The target is the ArnR1-like winged helix-turn-helix domain-containing protein from Nitrosotenuis.

Target sequence: MKIENKRQKSRTAARRIDTEVVKRIITILHDDGNEKKTKISLKAHLSYDKCLSYLEWLELMGLIRKENDDQDSELINLTEKGNELYLKYSEDRNSITIEDS

Starting antibody, heavy-chain then light-chain variable domain, each numbered sequentially along its own chain: VH: QVQLVQSGAEVKKPGASVKVSCKASGYIGRHSYIHWVRQAPGQRLEWMGWIKPNSGETRYSQKFQDRVTITRDTSTTTAYMELSSLRSEDTAVYYCALQDFIDIFPVIGIWGQGTMVTVSS VL: DIVMTQSPDSLAVSLGERATINCKSSQSLLDSDGAPINLAWYQQKPGQPPNLLIYWLTILNSGVPDRFSGSGSGTDFTLTISSLQAEDVAVYYCHQSLKSPDTFGGGTKVEIK

Folding the sequences together gives this model.
């Protein structure tokens, strides 16, 4: 019985980011301010491991940072660029078309 | 989905100017950019500048800033790139490209078909 | 200006084999000052404009097959085609928009061996 090695040997899997998950996390952080990882996981309806994976990607992209509160708990916050990106995107969702059809 | 349609091919003499148009059909975002990128035969893509259609704000490559002017007409959703004092090495395909959001991510995702500009004596 | 250097200039790969294209930036694209990384990969076939494959380092554009992937960090970035198909014959360009001016790599031509 051979099973497992085919996937490890055959290729590098494409990294696919679910952009709806990214939007949910960024919206939570924009609306609620800095939050603990467990709270983000709950609010975004993600398993904790999936949430951590997305937070790692967001940190790599420079959209979030980790901070400690007064009790040395790790909090996640949007960077200035992360917040700016969200605000510009939100404004565009209400933009009028430049071309008049 | 937005389409970018550019003006037709041009043949110019050295020293002349060329003005290429780029019309957007469909919605473009308030924070979008129209980029101008050229490609000489067999060469790399070369960024020339951008315009923000909503504000008219522009930015130019240092290489081209003395010779390029990028403008727009908001009533027709059209951007223009004018290159002056043409030389034979300006022979290239000139592209316009739209930077807008895909979901929350700004990116250049839509390109015009390109405009061939040939500069010959 | 951030210089984007691609290697190799040309690459011949047998059908079904892996193609690996590298792009190196002259400055780190990891911005500790909070600027987001927007590295993109474009495919260009003869007589056509560039076509977006990957944006923001790792996100596949809609309609792009799963055999394409992007990775990297800092100054070193990679586009991988896990199993080359005939329709993948093209020139591939990386692009950064972290710092103005936007800059493109010199291109990598991919051919079938």
């Amino acid at each position: 019985m051979k099973i497992e090695n085919k996937r490890q040997k055959s290729r590098t899997a494409a990294r696919r980011i679910d952009t709806e998950v990214v939007k949910r996390i960024i919206t939570i952080l924009h609306d609620d301010g800095n939050e603990k990882k467990t709270k983000i996981s709950l609010k975004a309806h993600l398993s904790y491991d999936k949430c951590l994976s997305y937070l790692e990607w967001l940190e790599l992209m420079g959209l979030i940072r980790k901070e400690n509160d007064d009790q040395d708990s790790e909090l996640i916050n949007l960077t200035e660029k992360g917040n700016e990106l969200y605000l510009k995107y939100s404004e565009d969702r209400n933009s009028i078309t430049i071309e008049d059809s | 989905q937005v389409q970018l349609v550019q003006s037709g091919a041009e043949v110019k003499k050295p020293g002349a100017s060329v003005k290429v148009s780029c019309k957007a059909s469909g919605y473009i975002g308030r924070h979008s950019y129209i980029h101008w990128v050229r490609q000489a035969p067999g060469q790399r893509l070369e960024w020339m500048g951008w315009i923000k259609p909503n504000s008219g704000e522009t930015r130019y490559s240092q290489k081209f800033q003395d010779r390029v002017t990028i403008t727009r007409d908001t009533s027709t959703t059209t951007a223009y790139m004018e290159l002056s004092s043409l030389r034979s090495e300006d022979t290239a395909v000139y592209y316009c490209a739209l930077q807008d959001f895909i979901d929350i991510f700004p990116v250049i995702g839509i390109w015009g078909q390109g405009t061939m500009v040939t500069v010959s004596s | 200006d951030i210089v984007m250097t691609q290697s190799p200039d040309s690459l011949a790969v047998s059908l079904g084999e892996r193609a690996t294209i590298n792009c190196k930036s002259s400055q780190s694209l990891l911005d500790s000052d909070g600027a987001p990384i927007n590295l993109a990969w474009y495919q260009q076939k003869p007589g056509q404009p560039p076509n977006l494959l990957i944006y923001w380092l790792t996100i596949l554009n809609s309609g792009v097959p799963d055999r394409f992937s992007g990775s990297g960090s800092g100054t070193d970035f990679t586009l991988t085609i896990s199993s080359l198909q005939a329709e993948d014959v093209a020139v591939y360009y990386c692009h950064q928009s972290l710092k103005s001016p936007d800059t493109f790599g010199g291109g990598t031509k991919v051919e079938i061996k």

Everything here is computed, not measured: the structures are modelled, and the verdicts on binding are predictions that rest on a model's score for the interface.

Q: What happens with glycine in place of heavy-chain Asp103, in the third binding loop (CDR-H3), together with threonine in place of light-chain Ile37, in CDR-L1?

A: Predicted binding is stronger, and this variant becomes the reference. Asp103 hydrogen-bonds to the target's Thr19 and forms a salt bridge with its Lys23, but also sits near the like-charged Glu20. Gly103 has only slight contact with Thr19 and Tyr89. On the light-chain, Ile37 gives up its packing and backbone hydrogen bond at the target's Met61, and Thr37 only grazes Lys81. Relief from the repulsion at Glu20 may help, but the pose also shifts, and the two changes are not separated.

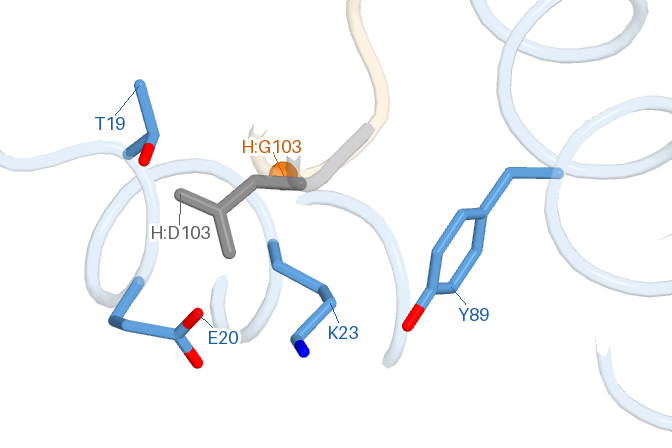
Glycine (orange) in place of heavy-chain Asp103 (gray), with the target's Thr19, Glu20, Lys23 and Tyr89 in blue. Here and below, any dashes link polar atoms that lie close in one sampled model; the text counts only contacts that most of the models share.

Q: In CDR-L2, what do valine in place of light-chain Trp56 and tryptophan in place of light-chain Ile59 do together?

A: This variant is expected to be a far weaker binder, so the reference stays. Trp56 packs against the target's Met61, Lys81 and Leu85; Val56 keeps only Met61. At the other position, Ile59 lies on Thr19 and Trp57, while Trp59 lies on Ile17 and Trp57. New hydrogen bonds to the target's Arg15 do not make up the difference. A plausible reason is that valine is too small to cover what tryptophan covers, though the share of each change is unknown.

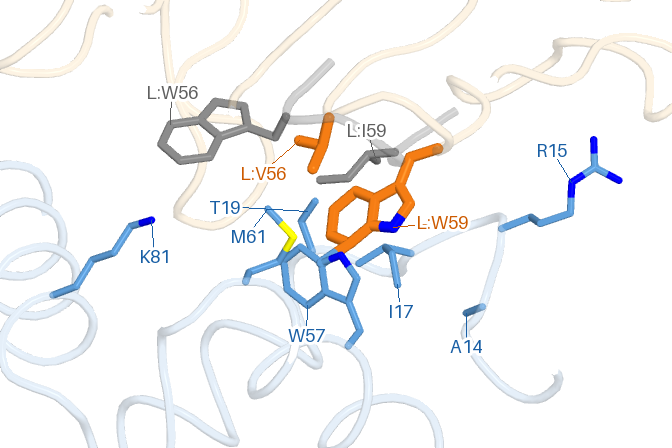
Tryptophan in place of light-chain Ile59 and valine in place of light-chain Trp56, near the target's Arg15, Ile17, Thr19, Trp57, Met61 and Lys81.

Q: And aspartate in place of light-chain Tyr55, a framework residue beside CDR-L2?

A: The change is predicted to weaken binding greatly, and the reference is kept. Tyr55 makes only marginal contact with the target's Thr19, and Asp55 makes no lasting contact at all. Such a small direct loss does not explain so large an effect. The whole pose moves, and tyrosine may matter mostly as a large aromatic side chain that supports its surroundings, a role a small charged one would fill poorly.

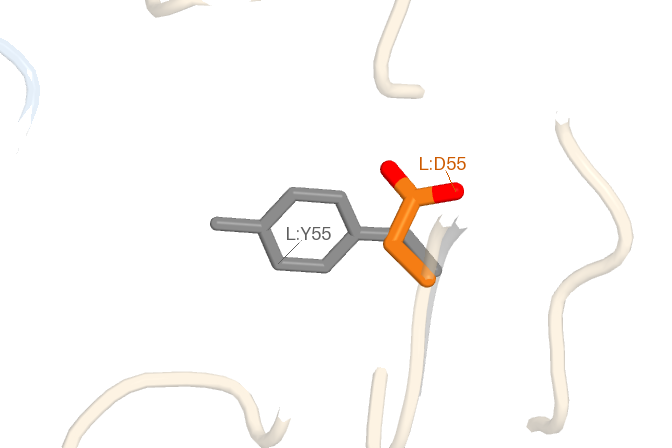
Aspartate in place of light-chain Tyr55, with the old binder laid onto the new pose; no target residue is close enough to be drawn.

Q: What if phenylalanine stands in place of heavy-chain Ser32, in CDR-H1, and leucine in place of heavy-chain Ile104, in CDR-H3?

A: Predicted binding is about the same, and the reference does not change. Ile104 packs against the target's Lys23, Ile26 and Tyr89, and Leu104 meets the same three residues. That is reasonable, since the two side chains are similar in size and equally greasy. Ser32 brushes Asp92 and Phe32 brushes Ile98, so neither does much at the interface.

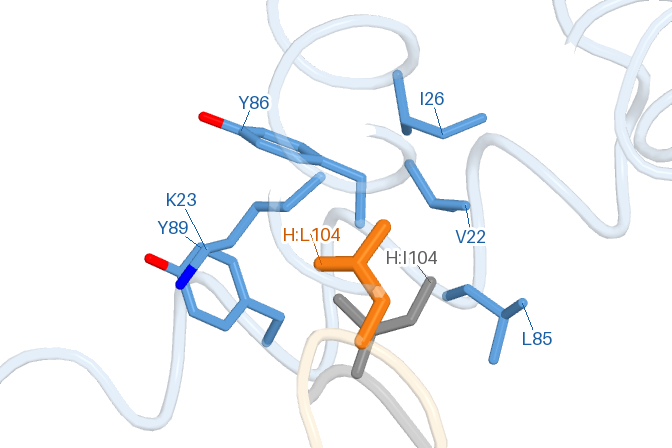
Leucine in place of heavy-chain Ile104, among the target's Val22, Lys23, Ile26, Leu85, Tyr86 and Tyr89.

Q: How does histidine in place of heavy-chain Phe101, in CDR-H3, fare on its own?

A: It is computed to be favorable, and the variant becomes the new reference. Phe101 packs against the target's Lys88, Tyr89 and Asp92, whereas His101 is modelled against Tyr89 alone. Nearby, heavy-chain Tyr27 gains a hydrogen bond to the backbone of Asp92, and heavy-chain His31 gains one to Glu91. Histidine is aromatic but polar, which may suit a patch that mixes a tyrosine with charged residues better than phenylalanine does.

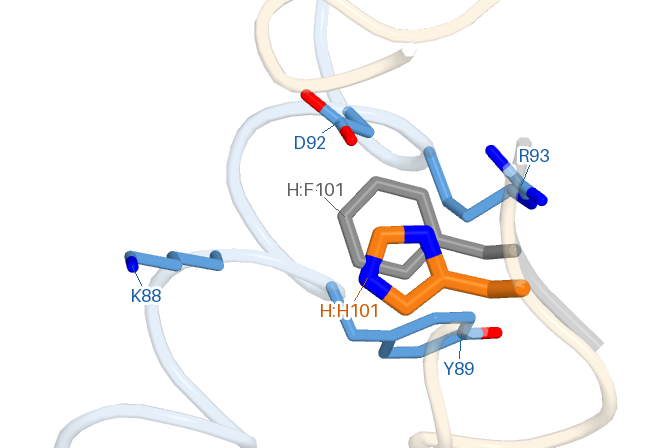
Histidine in place of heavy-chain Phe101, with the target's Lys88, Tyr89, Asp92 and Arg93.

Q: What follows from valine in place of heavy-chain Ile102, in CDR-H3, with alanine in place of light-chain Tyr55?

A: Predicted binding is far weaker, and the reference holds. Ile102 touches the target's Thr19 only lightly, and Val102 does the same at Lys23. Tyr55 again goes from a faint contact with Thr19 to none. The pose shifts, and heavy-chain His101 and Ile104 both lose their packing on Tyr89. Losing the bulk of Tyr55 is a likely contributor, since aspartate there is also computed to be unfavorable, but this variant cannot prove it.

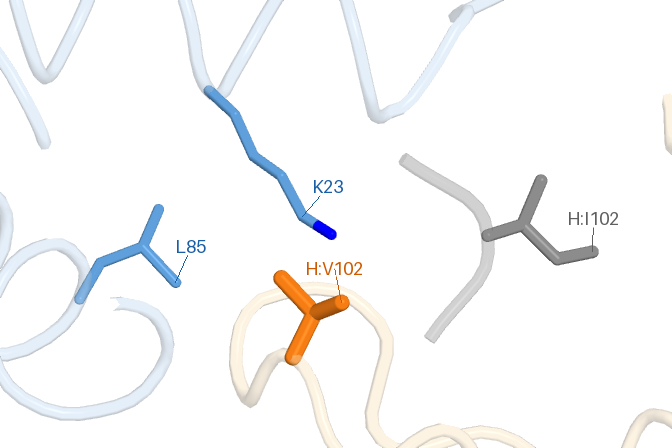
Valine in place of heavy-chain Ile102, with the old binder laid onto the new pose, near the target's Lys23 and Leu85.

Q: Three changes come together next: isoleucine in place of heavy-chain Asp100 and leucine in place of heavy-chain Pro106, both in CDR-H3, and tyrosine in place of light-chain Leu98, in CDR-L3. What is their effect?

A: The trio is predicted to strengthen binding, and it is carried forward as the reference. Asp100 forms a salt bridge with the target's Arg93 but lies close to the like-charged Asp92; Ile100 has no steady contact. Pro106 packs on Leu85, while Leu106 only skims Lys88. Position 98 of the light-chain touches nothing before or after. Meanwhile His101 regains packing on Lys88 and Asp92. Removing a negative charge beside Asp92 may be part of the benefit, but no single change can be credited.

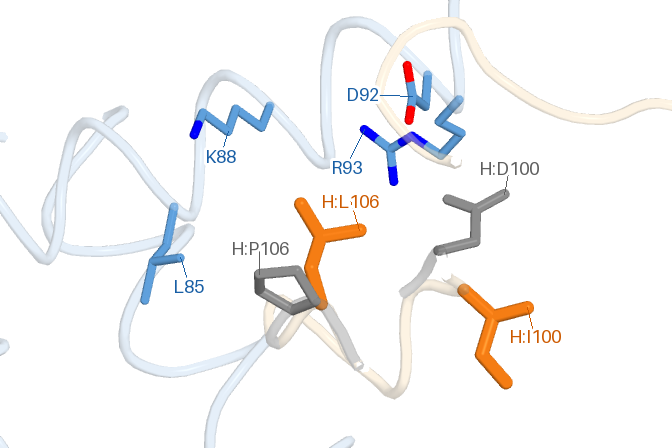
Isoleucine in place of heavy-chain Asp100 and leucine in place of heavy-chain Pro106, with the target's Leu85, Lys88, Asp92 and Arg93.

Q: What about tyrosine in place of heavy-chain Asn54, in CDR-H2, and asparagine in place of light-chain Ala35, in CDR-L1?

A: This pair is expected to be a far weaker binder, leaving the reference in place. Heavy-chain position 54 has no steady target contact with either residue. Ala35 sits lightly against the target's Leu60, Met61, Gly62 and Lys81, and Asn35 keeps all of these but Leu60. A larger, polar side chain may fit poorly in that close spot, yet the contacts alone do not account for the size of the drop.

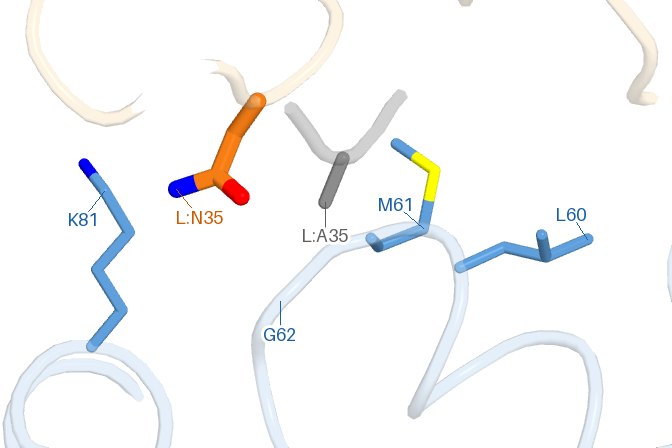
Asparagine in place of light-chain Ala35, near the target's Leu60, Met61, Gly62 and Lys81.

Q: Does lysine in place of heavy-chain Asn54 work alongside glutamate in place of heavy-chain Gly103?

A: The combination is computed to be very unfavorable, and the reference remains. Lys54 just reaches the target's Thr97. Glu103 packs against Val22, Trp57 and Leu85, where Gly103 merely grazes Thr19 and Tyr89. The pose shifts, and heavy-chain Arg30 and His31 lose their backbone hydrogen bonds to Asp92. One likely problem is a charged side chain set among greasy ones, although the two changes are not tested apart.

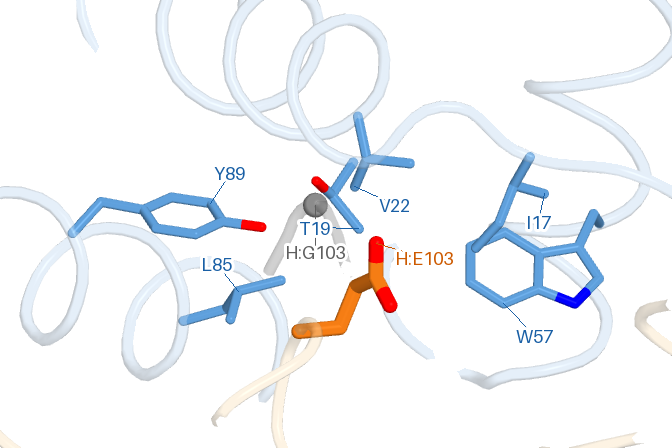
Glutamate in place of heavy-chain Gly103, with the old binder laid onto the new pose, near the target's Ile17, Thr19, Val22, Trp57, Leu85 and Tyr89.

Q: In CDR-H1, tryptophan goes in place of heavy-chain Tyr27 and valine in place of heavy-chain Gly29, while serine goes in place of heavy-chain Gly103. What then?

A: Predicted binding is weaker, and the reference stands. Tyr27 hydrogen-bonds to the target's Ser95 and packs on Thr97; Trp27 keeps only the packing. Val29 gains packing on Asp92, and Ser103 gains hydrogen bonds to Glu20 and the backbone of Thr19. Those gains come with a shifted pose, in which heavy-chain Ile104 leaves Val22 and Phe105 leaves Leu63. The loss of tyrosine's hydroxyl group may matter, but the blame is shared three ways.

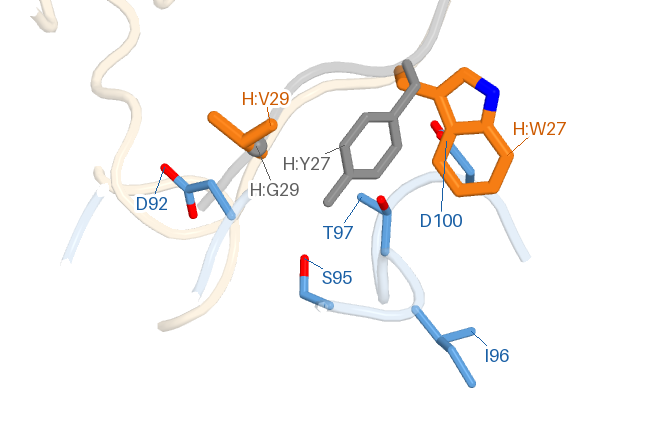
Tryptophan in place of heavy-chain Tyr27 and valine in place of heavy-chain Gly29, with the target's Asp92, Ser95, Ile96, Thr97 and Asp100.

Q: How do phenylalanine in place of heavy-chain Ile104, alanine in place of heavy-chain Leu106 and glutamine in place of light-chain Asp31, in CDR-L1, behave together?

A: They are predicted to weaken binding greatly, so the reference is unchanged. In the reference, Ile104 packs among the target's Val22, Ile26, Leu85, Tyr86 and Tyr89, Leu106 brushes Lys88, and Asp31 forms a salt bridge with Lys81. The model of the variant is too uncertain for its new contacts to be read. Uncharged glutamine cannot keep that salt bridge, which is one probable cost among three changes.

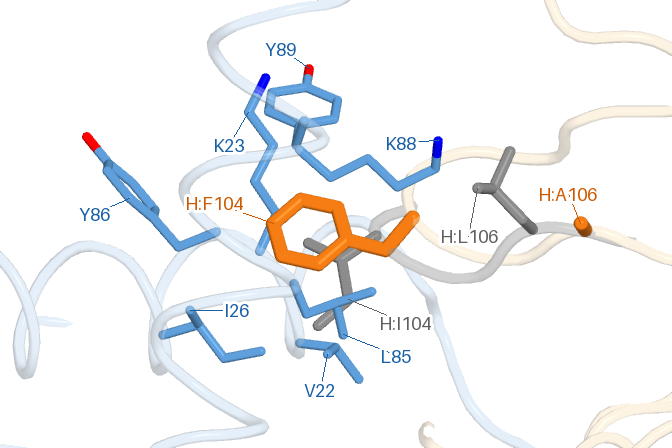
Phenylalanine in place of heavy-chain Ile104 and alanine in place of heavy-chain Leu106, near the target's Val22, Ile26, Leu85, Tyr86, Lys88 and Tyr89.

Q: Next, valine in place of heavy-chain Gly103, isoleucine in place of light-chain Pro36, in CDR-L1, and tyrosine in place of light-chain Ile59. Where does that lead?

A: To far weaker predicted binding, with the reference retained. Val103 packs on the target's Val22 and Trp57. Tyr59 adds contacts with Arg15 and Ile17 and a hydrogen bond to Trp57, which Ile59 already packs against. Pro36, however, packs on Met61 and has a backbone hydrogen bond to Lys81, and Ile36 has no steady contact. The pose moves, and Arg30 and His31 again lose their backbone bonds to Asp92. Added bulk at 103 and 59 may force that movement, but the changes are not separated.

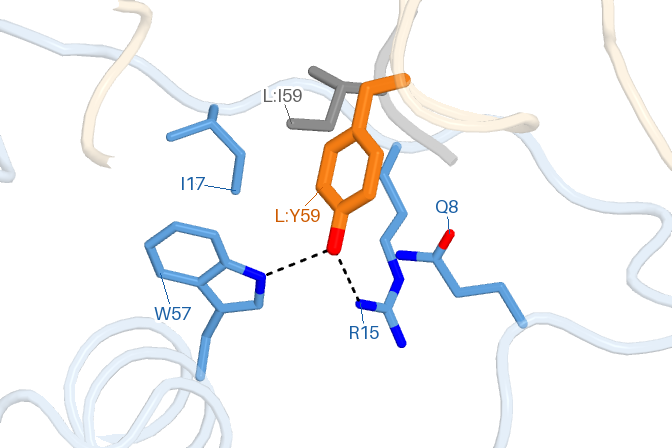
Tyrosine in place of light-chain Ile59, with the old binder laid onto the new pose, near the target's Gln8, Arg15, Ile17 and Trp57.

Q: What does phenylalanine in place of light-chain Leu57, in CDR-L2, do by itself?

A: Almost nothing: predicted binding is about equal, and the reference is kept. Leu57 lightly touches the target's Thr12 and Ala14, and Phe57 lightly touches Thr12. Swapping one greasy side chain for another at so slight a contact would be expected to matter little.

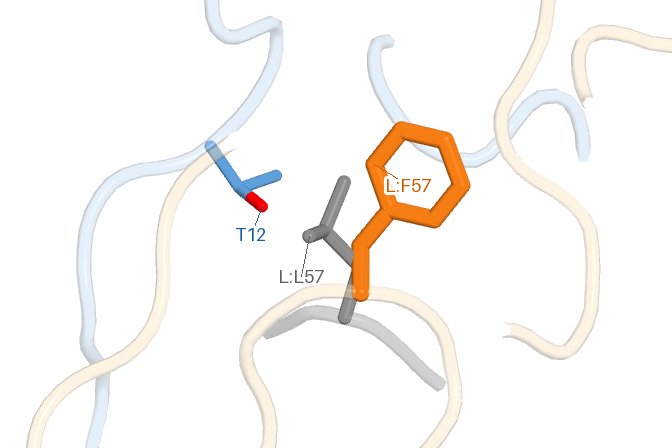
Phenylalanine in place of light-chain Leu57, near the target's Thr12.

Q: Arginine in place of heavy-chain Gly29 and tyrosine in place of light-chain Leu60, in CDR-L2, form another pair. Do they alter the picture?

A: The pair is computed to be neither favorable nor unfavorable, and the reference stays. Gly29 barely meets the target's Asp92, while Arg29 packs on Asp92 and Ile96. Leu60 packs on Arg16, and Tyr60 spreads over Ala14 and Arg15 as well. Both keep the backbone hydrogen bond with Arg15, which does not depend on the side chain. Why the extra contacts bring no predicted gain is unclear.

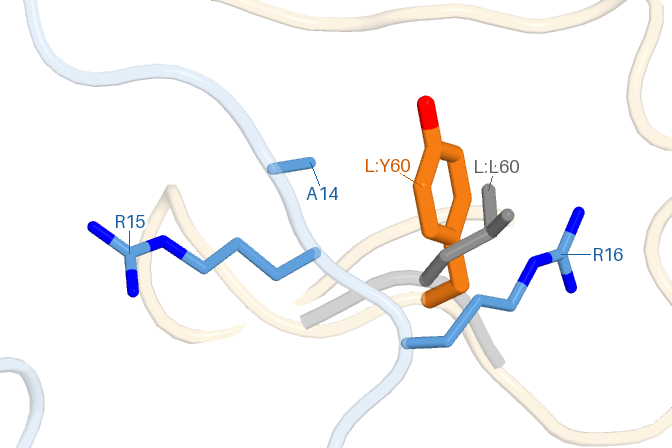
Tyrosine in place of light-chain Leu60, with the target's Ala14, Arg15 and Arg16.

Q: Finally, what of alanine in place of heavy-chain Pro53, in CDR-H2?

A: Predicted binding is essentially unchanged, and the reference is not replaced. Neither Pro53 nor Ala53 has steady contact with the target, which fits the flat result. The one gain, heavy-chain His31 packing on Glu91, does not register as an improvement.

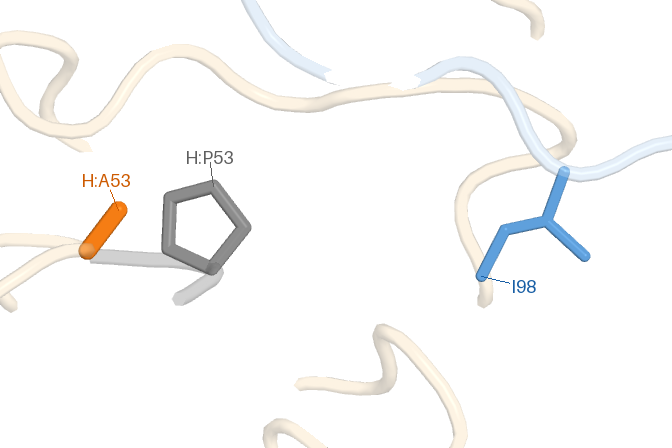
Alanine in place of heavy-chain Pro53, near the target's Ile98.

Q: Which design is best overall?

A: The one with isoleucine, histidine, glycine and leucine at heavy-chain positions 100, 101, 103 and 106, and threonine and tyrosine at light-chain positions 37 and 98. It is expected to be a far stronger binder than the starting antibody.

Final antibody, heavy-chain then light-chain: VH: QVQLVQSGAEVKKPGASVKVSCKASGYIGRHSYIHWVRQAPGQRLEWMGWIKPNSGETRYSQKFQDRVTITRDTSTTTAYMELSSLRSEDTAVYYCALQIHIGIFLVIGIWGQGTMVTVSS VL: DIVMTQSPDSLAVSLGERATINCKSSQSLLDSDGAPTNLAWYQQKPGQPPNLLIYWLTILNSGVPDRFSGSGSGTDFTLTISSLQAEDVAVYYCHQSYKSPDTFGGGTKVEIK

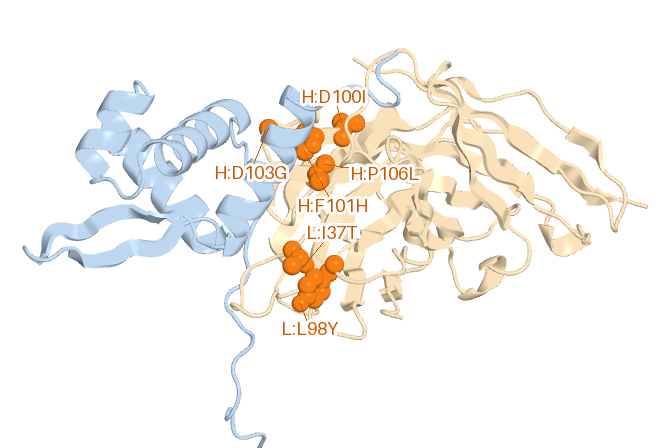
The whole final complex, target pale blue and binder pale orange, with the side chains that differ from the start as orange spheres.

Q: What does this target want from a binder?

A: The predictions favor a greasy core flanked by polar and charged contacts. At the core, heavy-chain Ile104 fills a pocket lined by the target's Val22, Ile26, Leu85, Tyr86 and Tyr89. It calls for a mid-sized aliphatic side chain: leucine appears to serve as well, while phenylalanine is seen only in a poor combination. Beside it, heavy-chain Phe105 covers Trp57 and its neighbors, though it is never varied. Heavy-chain position 101 favors histidine over phenylalanine, the clearest gain because it is tested alone.

Near the target's acidic Asp92 and Glu91, heavy-chain Tyr27, Arg30 and His31 supply hydrogen bonds. The light-chain meets the basic residues, with Asp31 on Lys81 and Asp66 on Arg16, so acids belong there. Trp56 offers broad aromatic cover, and Tyr55 looks worth keeping, since both variants that lose it do badly, one of them with no other change.

It seems wise to avoid acids near Glu20 and Asp92, and to leave heavy-chain position 103 as glycine: glutamate, serine and valine all appear in weaker variants, though always with other changes. The same caution applies to larger aromatics at light-chain position 59. Light-chain position 57 and heavy-chain position 53 tolerate the single changes tried, so they offer freedom more than gain.